# Designing a minibinder against a nuclear transport factor 2 family protein

The target was a nuclear transport factor 2 family protein from Actinomycetes.

Target sequence: MTSWRDTTSALAQNDMDGLLNAVLPFAEESLGKHGEFYPFGAAVSADGQTSFLGGDPALGENPNSDAVLGTLYEGVRSEAAGLRAAAFVADVRAGGSDAVRVELEHAEGVSLVVLLPYTRSRFKRTLEFGQMSVSAADLKVWTKGVKDS

Starting binder: MEEKKWKFVRIKVDDDEEAVAVIPADVNVEEIEPRVDPSGRQYLWLRLDDGRELRMYLSPEMYDALVERLRRQ

The two are predicted to dock like this:
């Protein structure tokens, strides 16, 4: 299998592309303006409407990014019957470099991880993005198939 | 019994756009208010009926749309 697009419906491809295009600008803006962002997400409803998903540190707590991501995963899982695709976005380190990680999953059984490496110039205080990579990932939301008896 | 811990609360931002807050399944939102933190980040503040508070950070575009929508109501 050479590309996920070769075995994926046009609907799923459009949903995944749409989610990626919806979430990256916010991550890029947040990194540019504030140098950071808390994990967040987006979802496509069964009828095709895209929603922005906000995870949160509760007042009086100091949640880390893993806790925020966990909340988003659990929230989407609990609502999965009414959704058909989801994205989860985090600021990570991968291979010794900072990167924006976008996890994309579709109800048709497609799961991808997109990494967009970035660096900051120490002299110009500018944000530079590297080459985006896409790889297959394990399902984490739409894992339920009727299999056991 | 299910192990559901979280649920969606849908907040209409614009005619075609929703922001969704993920909150504990056993509480309800009591109050919603747009706010800005000390660093200038715009967020939706939510107070839950068990006394907890949540922040949902929004893009400037979503925040402005939400504020305008709330003003019309």
């Amino acid at each position: 299998m050479t590309s996920w697009r070769d075995t994926t419906s046009a609907l799923a491809q459009n949903d995944m592309d749409g989610l990626l295009n919806a979430v990256l600008p916010f991550a890029e803006e947040s990194l540019g303006k504030h140098g950071e962002f808390y994990p967040f997400g987006a979802a496509v409803s069964a009828d095709g409407q895209t929603s922005f998903l906000g995870g949160d540190p509760a007042l009086g707590e100091n949640p880390n990014s893993d806790a925020v991501l966990g909340t988003l995963y659990e929230g989407v899982r609990s609502e999965a019957a009414g959704l058909r695709a989801a994205a989860f976005v985090a600021d990570v380190r991968a291979g010794g470099s900072d990167a924006v990680r976008v996890e994309l999953e579709h109800a048709e059984g497609v799961s991808l991880v997109v990494l967009l490496p970035y660096t900051r110039s120490r002299f110009k205080r500018t944000l530079e993005f590297g080459q985006m990579s896409v790889s297959a990932a394990d399902l984490k939301v739409w894992t339920k198939g009727v299999k056991d008896s | 019994m299910e192990e559901k811990k979280w649920k969606f609360v849908r907040i209409k931002v614009d005619d075609d756009e929703e922001a969704v807050a993920v909150i504990p399944a056993d509480v309800n939102v009591e109050e919603i208010e747009p706010r800005v933190d000390p660093s200038g980040r715009q967020y939706l503040w939510l107070r839950l009926d068990d006394g907890r508070e949540l922040r949902m950070y929004l893009s400037p575009e979503m925040y402005d749309a939400l504020v305008e929508r709330l003003r019309r109501q």

All structures and binding effects described here are model predictions and should not be taken as experimental findings.

## The paired strands and the neighbouring helix

The first variant, E18K/A21N, was classified as strongly affinity-reducing in the prediction. In its parent, the starting design, binder Glu18 formed a backbone hydrogen bond with target Phe52, and binder Ala21 grazed target Gly54. The variant could not be placed reliably on the target. Reversing a charge and enlarging a small side chain may have disturbed the strand pairing, but the two effects could not be separated.

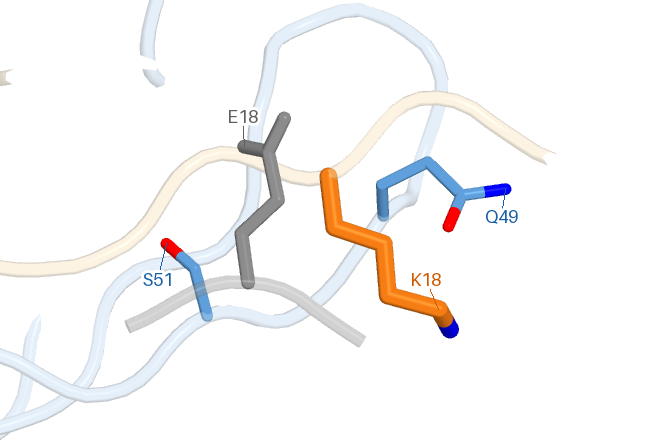
E18K beside target Gln49 and Ser51, with the old side chain in gray, the new one in orange and target residues in blue. The close-ups each come from a single predicted structure, whose polar contacts are dashed; the text goes by what most predictions agree on, which may be fewer bonds.

Variant V22I increased predicted affinity and became the parent. On the binder's second strand, Val22 had touched target Thr71. Isoleucine also reached Leu72 and Gly75 of that helix and formed a backbone hydrogen bond with target Gly54, while binder Arg10 gained a hydrogen bond to target Ser51. Isoleucine keeps valine's strand-friendly branching, and its extra carbon probably filled space against the helix.

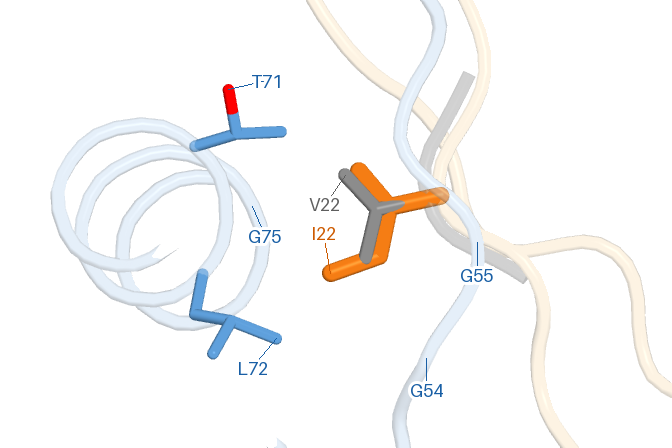
V22I with target Gly54, Gly55, Thr71, Leu72 and Gly75.

The R10E/R52K variant was expected to bind much less strongly than the parent. Binder Arg10, on the first strand, had supplied the bond to target Ser51, whereas binder Arg52 had no lasting contact. No dependable complex emerged. The charge reversal is the likelier cause, since arginine to lysine is conservative, but it was not tested alone.

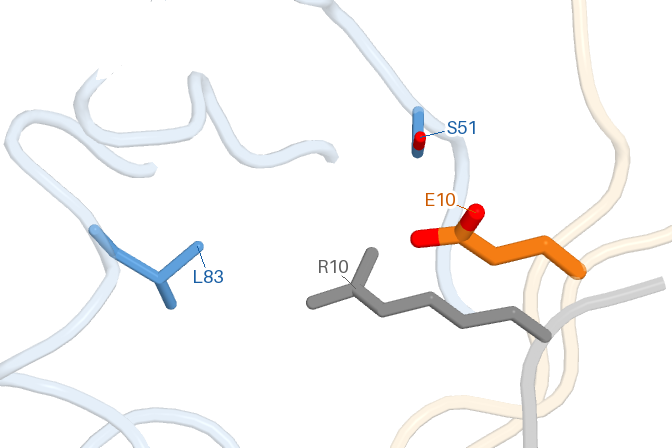
R10E with target Ser51 and Leu83.

## The target's Glu29 and Lys33

E17M/P60D was predicted to be strongly affinity-enhancing, and both mutations were carried forward. Binder Glu17 had brushed target Phe52, and methionine made no persistent contact. At the start of the binder's helix, Pro60 had rested against target Glu29. Aspartate kept that contact, added a hydrogen bond to it through the backbone, and formed a salt bridge with target Lys33. These gains plausibly outweighed repulsion from Glu29, although a contribution from Met17 cannot be excluded.

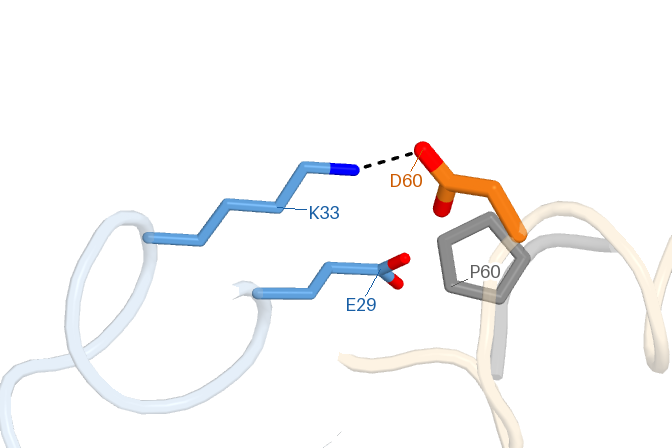
P60D with target Glu29 and Lys33.

## The binder's strands and the loop before them

For E18G/R55P, computed affinity fell far below the parent's. Binder Glu18 had been lying against target Ser51 and hydrogen bonding to it; glycine kept only the backbone bond to target Phe52. On the fifth strand, proline exchanged Arg55's light touch on target Asp56 for contact with target Pro57. Glycine is very flexible and proline lacks a backbone NH, so either could have weakened its strand.

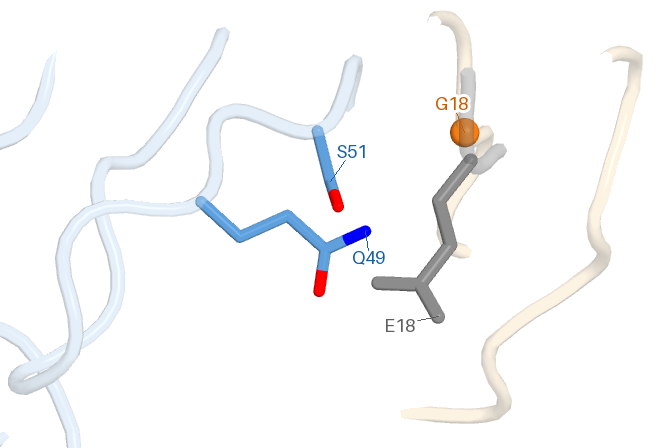
E18G with target Gln49 and Ser51.

K4R/R52P seemed, in the model, to bind less strongly than the parent. Binder Lys4, in a loop, had formed a salt bridge with target Glu79, while arginine only skimmed target Ser78. Binder position 52 grazed target Pro57 both before and after. The lost bridge was the visible change, but a proline within the fifth strand may have mattered more.

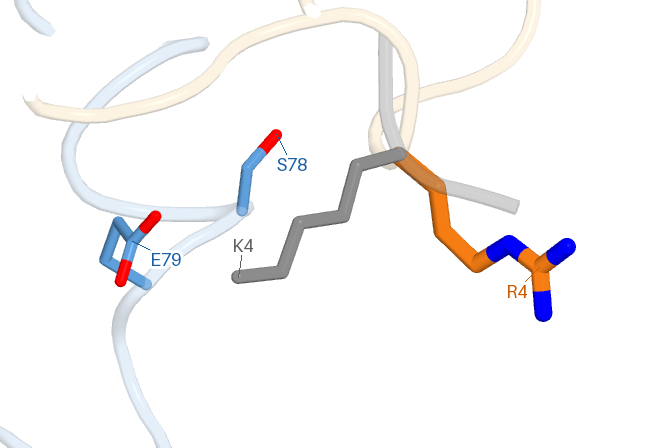
K4R with target Ser78 and Glu79.

The prediction classed W6N/R52Y as strongly affinity-reducing. Binder Trp6 had covered Thr71, Glu74 and Gly75 on the target helix and hydrogen bonded to Glu74. Asparagine made only glancing contacts there, and binder Tyr52 did not stay in touch with the target. A helical glycine leaves a flat patch that suits a broad ring, so losing the indole probably accounted for much of the drop.

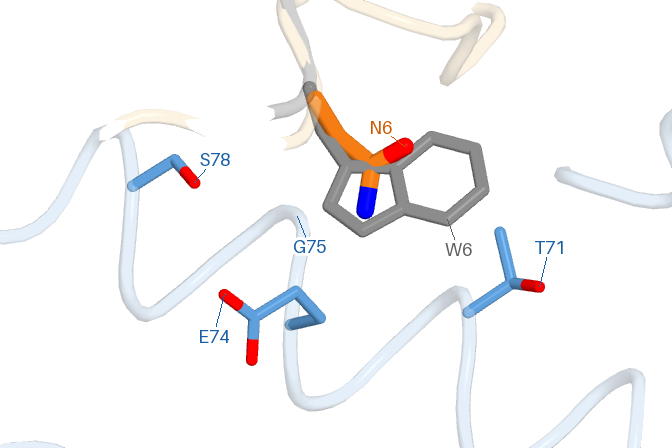
W6N with target Thr71, Glu74, Gly75 and Ser78.

Variant K4I/I22M sharply decreased predicted affinity. It replaced the binder lysine that paired with target Glu79 and the isoleucine that fitted against target Thr71, Leu72 and Gly75, and the model found no trustworthy binding arrangement. Long, unbranched methionine may suit this site less well than valine or isoleucine, though the mutation at position 4 confounds the comparison.

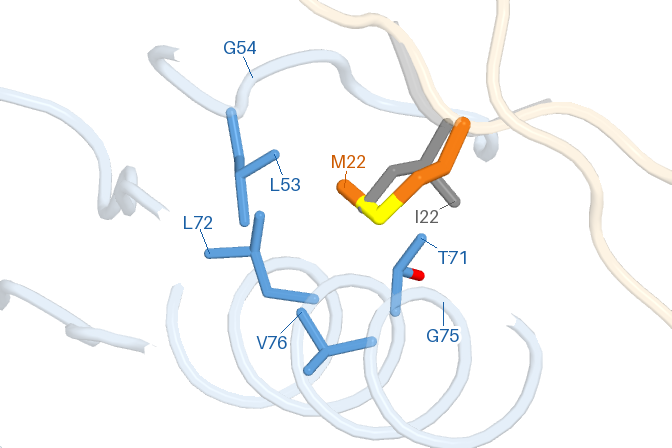
I22M with target Leu53, Gly54, Thr71, Leu72, Gly75 and Val76.

## The target's Asp56 loop and the patch around Gly75

The L54F variant was expected to bind more strongly and became the parent. On the binder's fifth strand, Leu54 had contacted target Asp56. Phenylalanine extended across target Gly54, Gly55 and Asp56, and binder Met56 gained contact with target Phe52. Glycines leave their backbone exposed, and a flat ring probably covers it better than a branched side chain does.

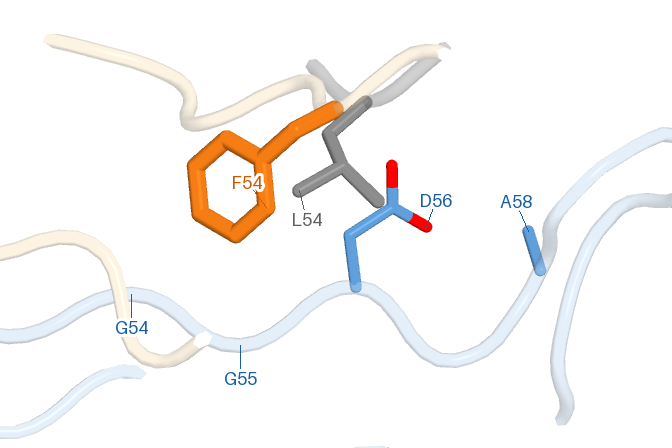
L54F with target Gly54, Gly55, Asp56 and Ala58.

F8L/D60P was computed to be strongly affinity-reducing. Binder Phe8 had nestled among target Leu53, Gly75, Val76, Glu79 and Leu83, but leucine reached only Gly75 and Glu79. Restoring binder Pro60 removed the hydrogen bond to target Glu29 and the salt bridge to target Lys33. Binder Arg10 and Arg41 also lost contacts, though Phe54 reached target Leu59. Both the underfilled hydrophobic patch and the lost polar bonds could have contributed.

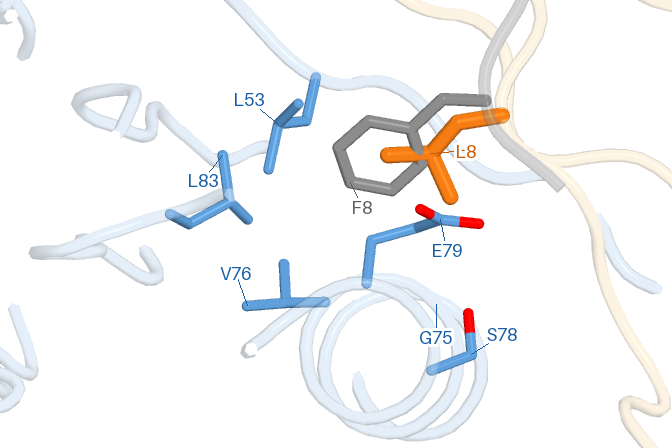
F8L with target Leu53, Gly75, Val76, Glu79 and Leu83.

With R55K, predicted affinity matched the parent's, and the mutation was not kept. Both arginine and lysine hydrogen bonded to target Asp56 through the backbone. Such a bond does not depend on the tip of the side chain, and the positive charge was conserved, which probably explains the tolerance.

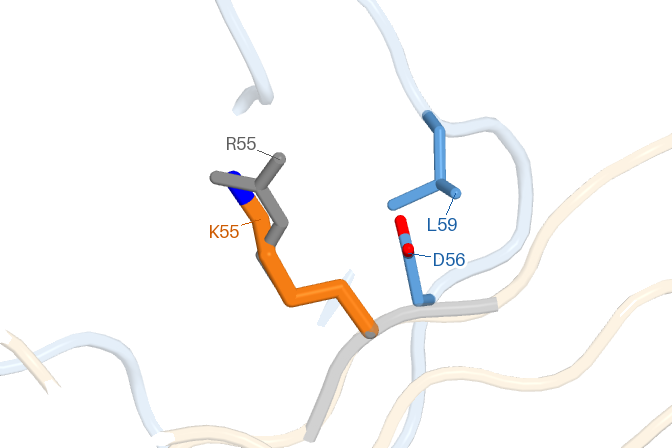
R55K with target Asp56 and Leu59.

F8I/D60Q appeared to bind far less strongly in the prediction. Of the target patch that binder Phe8 had filled, isoleucine retained only Glu79. Binder Gln60 kept the hydrogen bond to target Glu29 but could not form the salt bridge with Lys33, and binder Arg10 again lost target Ser51. As with leucine, an aliphatic residue seemed too small for position 8, but the accompanying loss of Asp60 left the cause shared or uncertain.

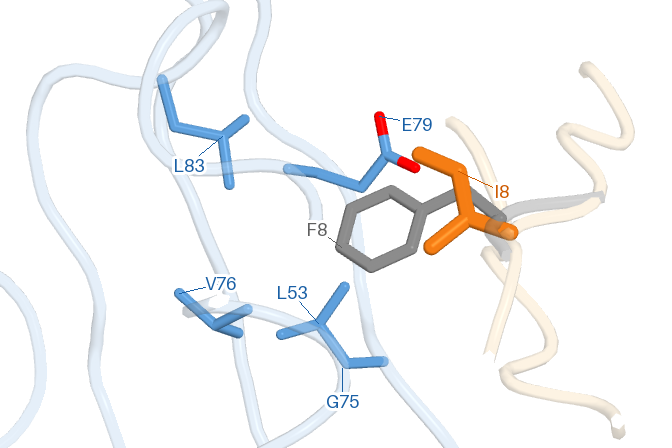
F8I with target Leu53, Gly75, Val76, Glu79 and Leu83.

## Polar positions along the interface

K4S was classified as affinity-neutral by the model and was not retained. Serine gave up binder Lys4's salt bridge with target Glu79 and merely brushed target Ser78. Water competes well with an exposed ion pair, which may be why this one was dispensable. The result suggests that the earlier declines with K4R/R52P and K4I/I22M owed more to the mutations at positions 52 and 22.

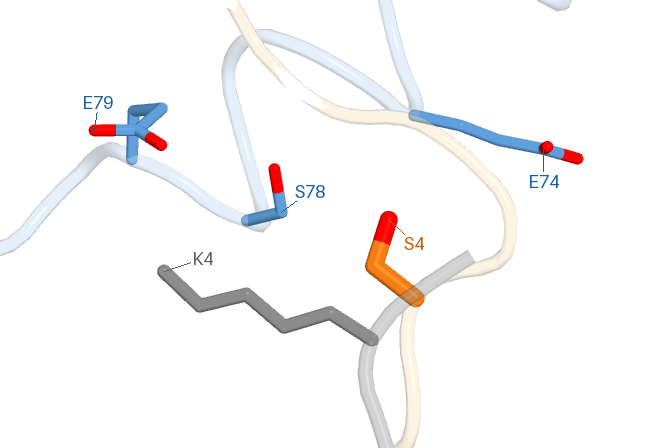
K4S with target Glu74, Ser78 and Glu79.

Variant E18N/R52Y decreased computed affinity. Binder Asn18 preserved the backbone bond to target Phe52 but lost glutamate's contact and hydrogen bond with target Ser51. Binder Tyr52 traded arginine's contact with target Leu59 for hydrogen bonds to target Asp56 and the Ala58 backbone, and binder Phe54 lost target Gly54. Asparagine may have been too short to reach Ser51, or tyrosine may have unsettled the packing along the loop.

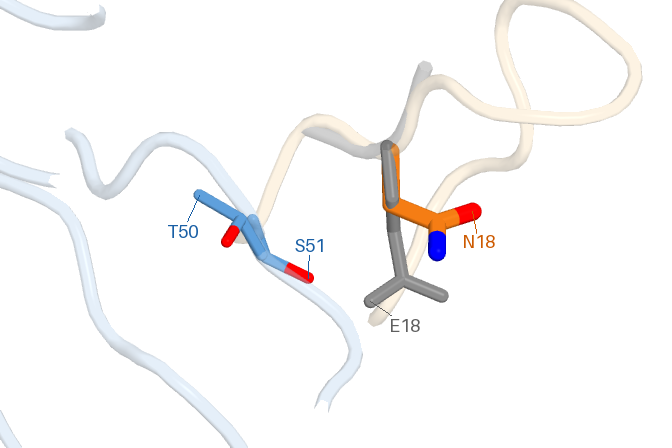
E18N with target Thr50 and Ser51.

## The target's His34 to Tyr38 segment

The K7N/R41T variant was expected to bind much more weakly. Binder Lys7 had only grazed target Glu79, and asparagine lost that touch. On the fourth strand, binder Arg41 had lain against target His34 and Glu36, forming a salt bridge with the latter. Threonine hydrogen bonded to His34 but no longer reached Glu36. Binder Tyr57 also lost target Tyr38, and Arg10 lost target Ser51. The short side chain may have covered too little surface, although it was not tested separately.

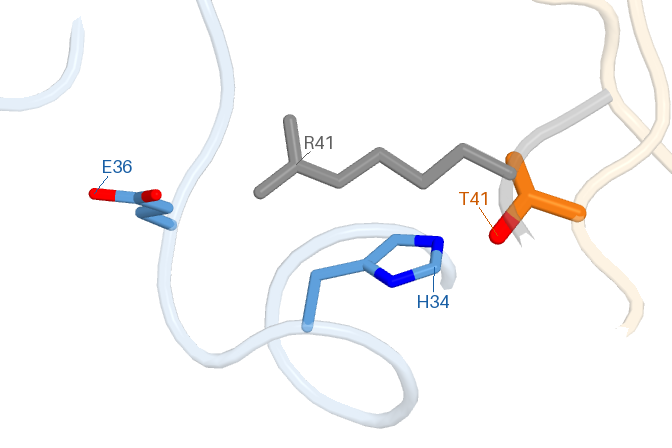
R41T with target His34 and Glu36.

A19L/R41W was predicted to be affinity-enhancing, and both mutations entered the parent. Binder position 19 touched target Phe52 only lightly as either residue. Binder Trp41 gave up the salt bridge but spread over target His34, Glu36, Phe37 and Tyr38. Binder Phe54 gained contact with target Leu59, and Met62 with target Phe26. Coverage of this aromatic segment apparently mattered more than charge, though Leu19 may also have helped.

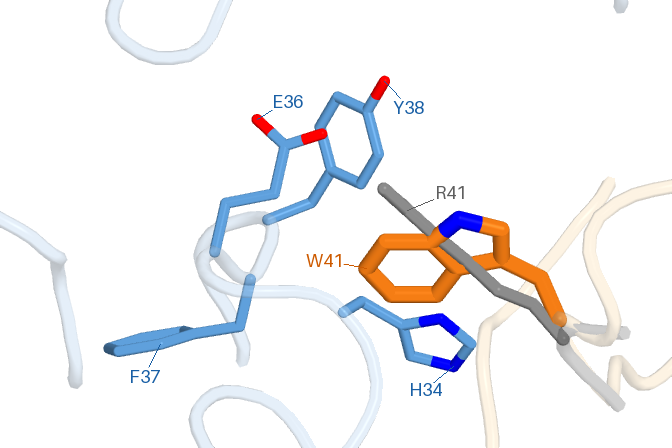
R41W with target His34, Glu36, Phe37 and Tyr38.

## The interface rim and the hydrophobic patches

For K4E/E53K, modelled affinity stayed level with the parent's, and neither mutation was kept. Binder Glu4 lost the salt bridge to target Glu79, consistent with that bridge being dispensable. Binder Lys53 maintained glutamate's backbone hydrogen bond with target Gly60. Both charge reversals were probably tolerated because neither side chain supplied an essential contact.

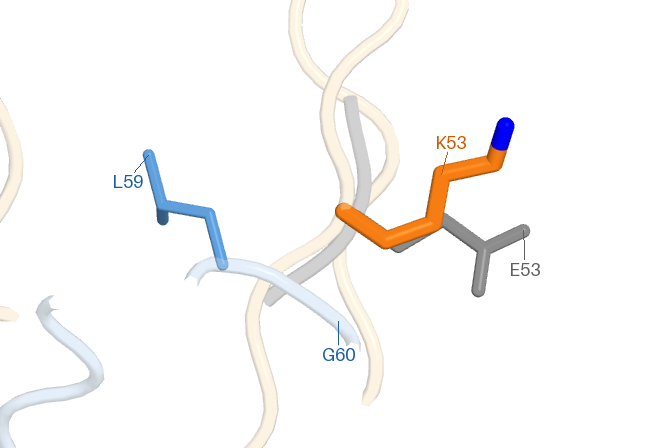
E53K with target Leu59 and Gly60.

D16L seemed to bind about as strongly as the parent in the prediction and was set aside. Asp16, in a binder loop, had no regular contact with the target. Leucine skimmed target Gln49 and Thr50, and binder Lys12 gained a hydrogen bond to Gln49. This polar rim presumably offered leucine little to bury itself against.

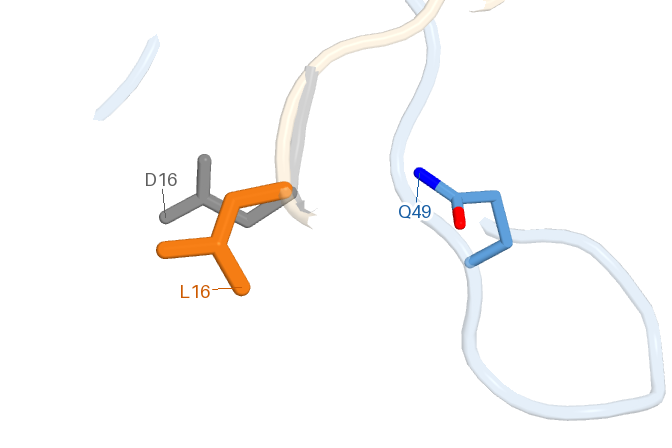
D16L with target Gln49.

F8Y/M62L was computed to be affinity-reducing. Binder Tyr8 hydrogen bonded to the backbone of target Gly75 and still touched Glu79, but lost phenylalanine's contacts with target Leu53, Val76 and Leu83. In the binder's helix, Met62 had spanned target Phe26 and Phe52, while leucine reached only Phe52. The hydroxyl may have drawn the ring out of its hydrophobic patch, and the shorter leucine may have added to the loss.

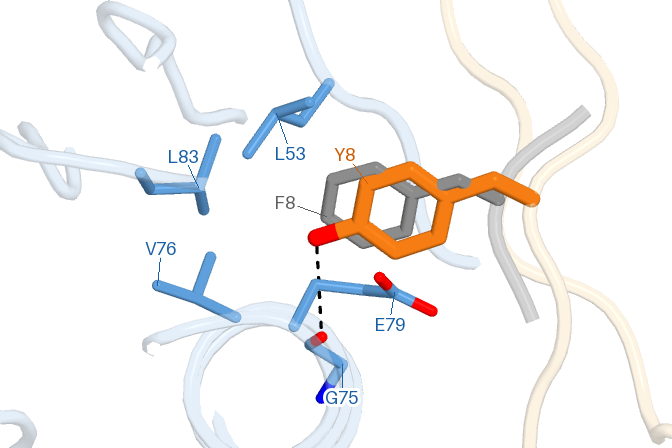
F8Y with target Leu53, Gly75, Val76, Glu79 and Leu83.

## What the target favors

The best design carried E17M/A19L/V22I/R41W/L54F/P60D. Its interface was modelled with confidence, and its predicted binding was far stronger than that of the starting design.

Final binder: MEEKKWKFVRIKVDDDMELVAIIPADVNVEEIEPRVDPSGWQYLWLRLDDGREFRMYLSDEMYDALVERLRRQ

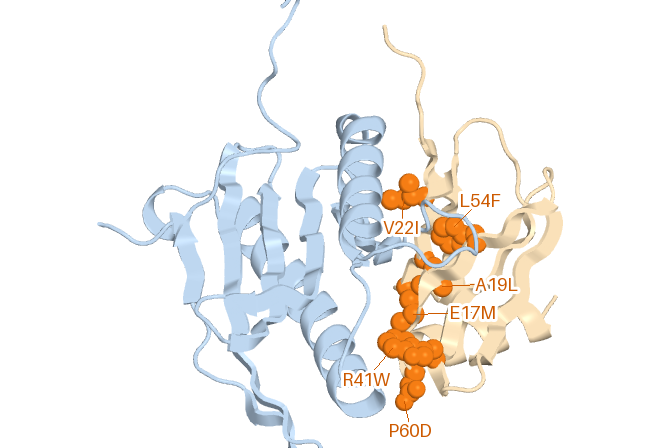
The final complex, with the target in pale blue, the binder in pale orange and side chains that differ from the start as orange spheres.

The predictions favor a binder strand that pairs, through positions 18, 20 and 22, with the backbone of target Phe52 and Gly54, flanked by well-fitted hydrophobic side chains. The target helix bearing Gly75 prefers tryptophan at binder position 6, phenylalanine at 8 and isoleucine at 22. The target's Gly54 to Asp56 stretch prefers phenylalanine at 54, its His34 to Tyr38 segment tryptophan at 41, and its Phe26 and Phe52 methionine at 62. The favored polar residues are binder Asp60 opposite target Lys33, and binder Glu18 and probably Arg10 near target Ser51. Only Ile22 and Phe54 were shown to help on their own; the other preferences are inferred from paired mutations.

Binder positions 4, 16, 53 and 55 tolerated some substitutions without a predicted gain. The predictions argue against shrinking the aromatic anchors, adding a hydroxyl to Phe8, putting glycine or proline into the contacting strands, and reversing the charge at binder positions 10 or 18.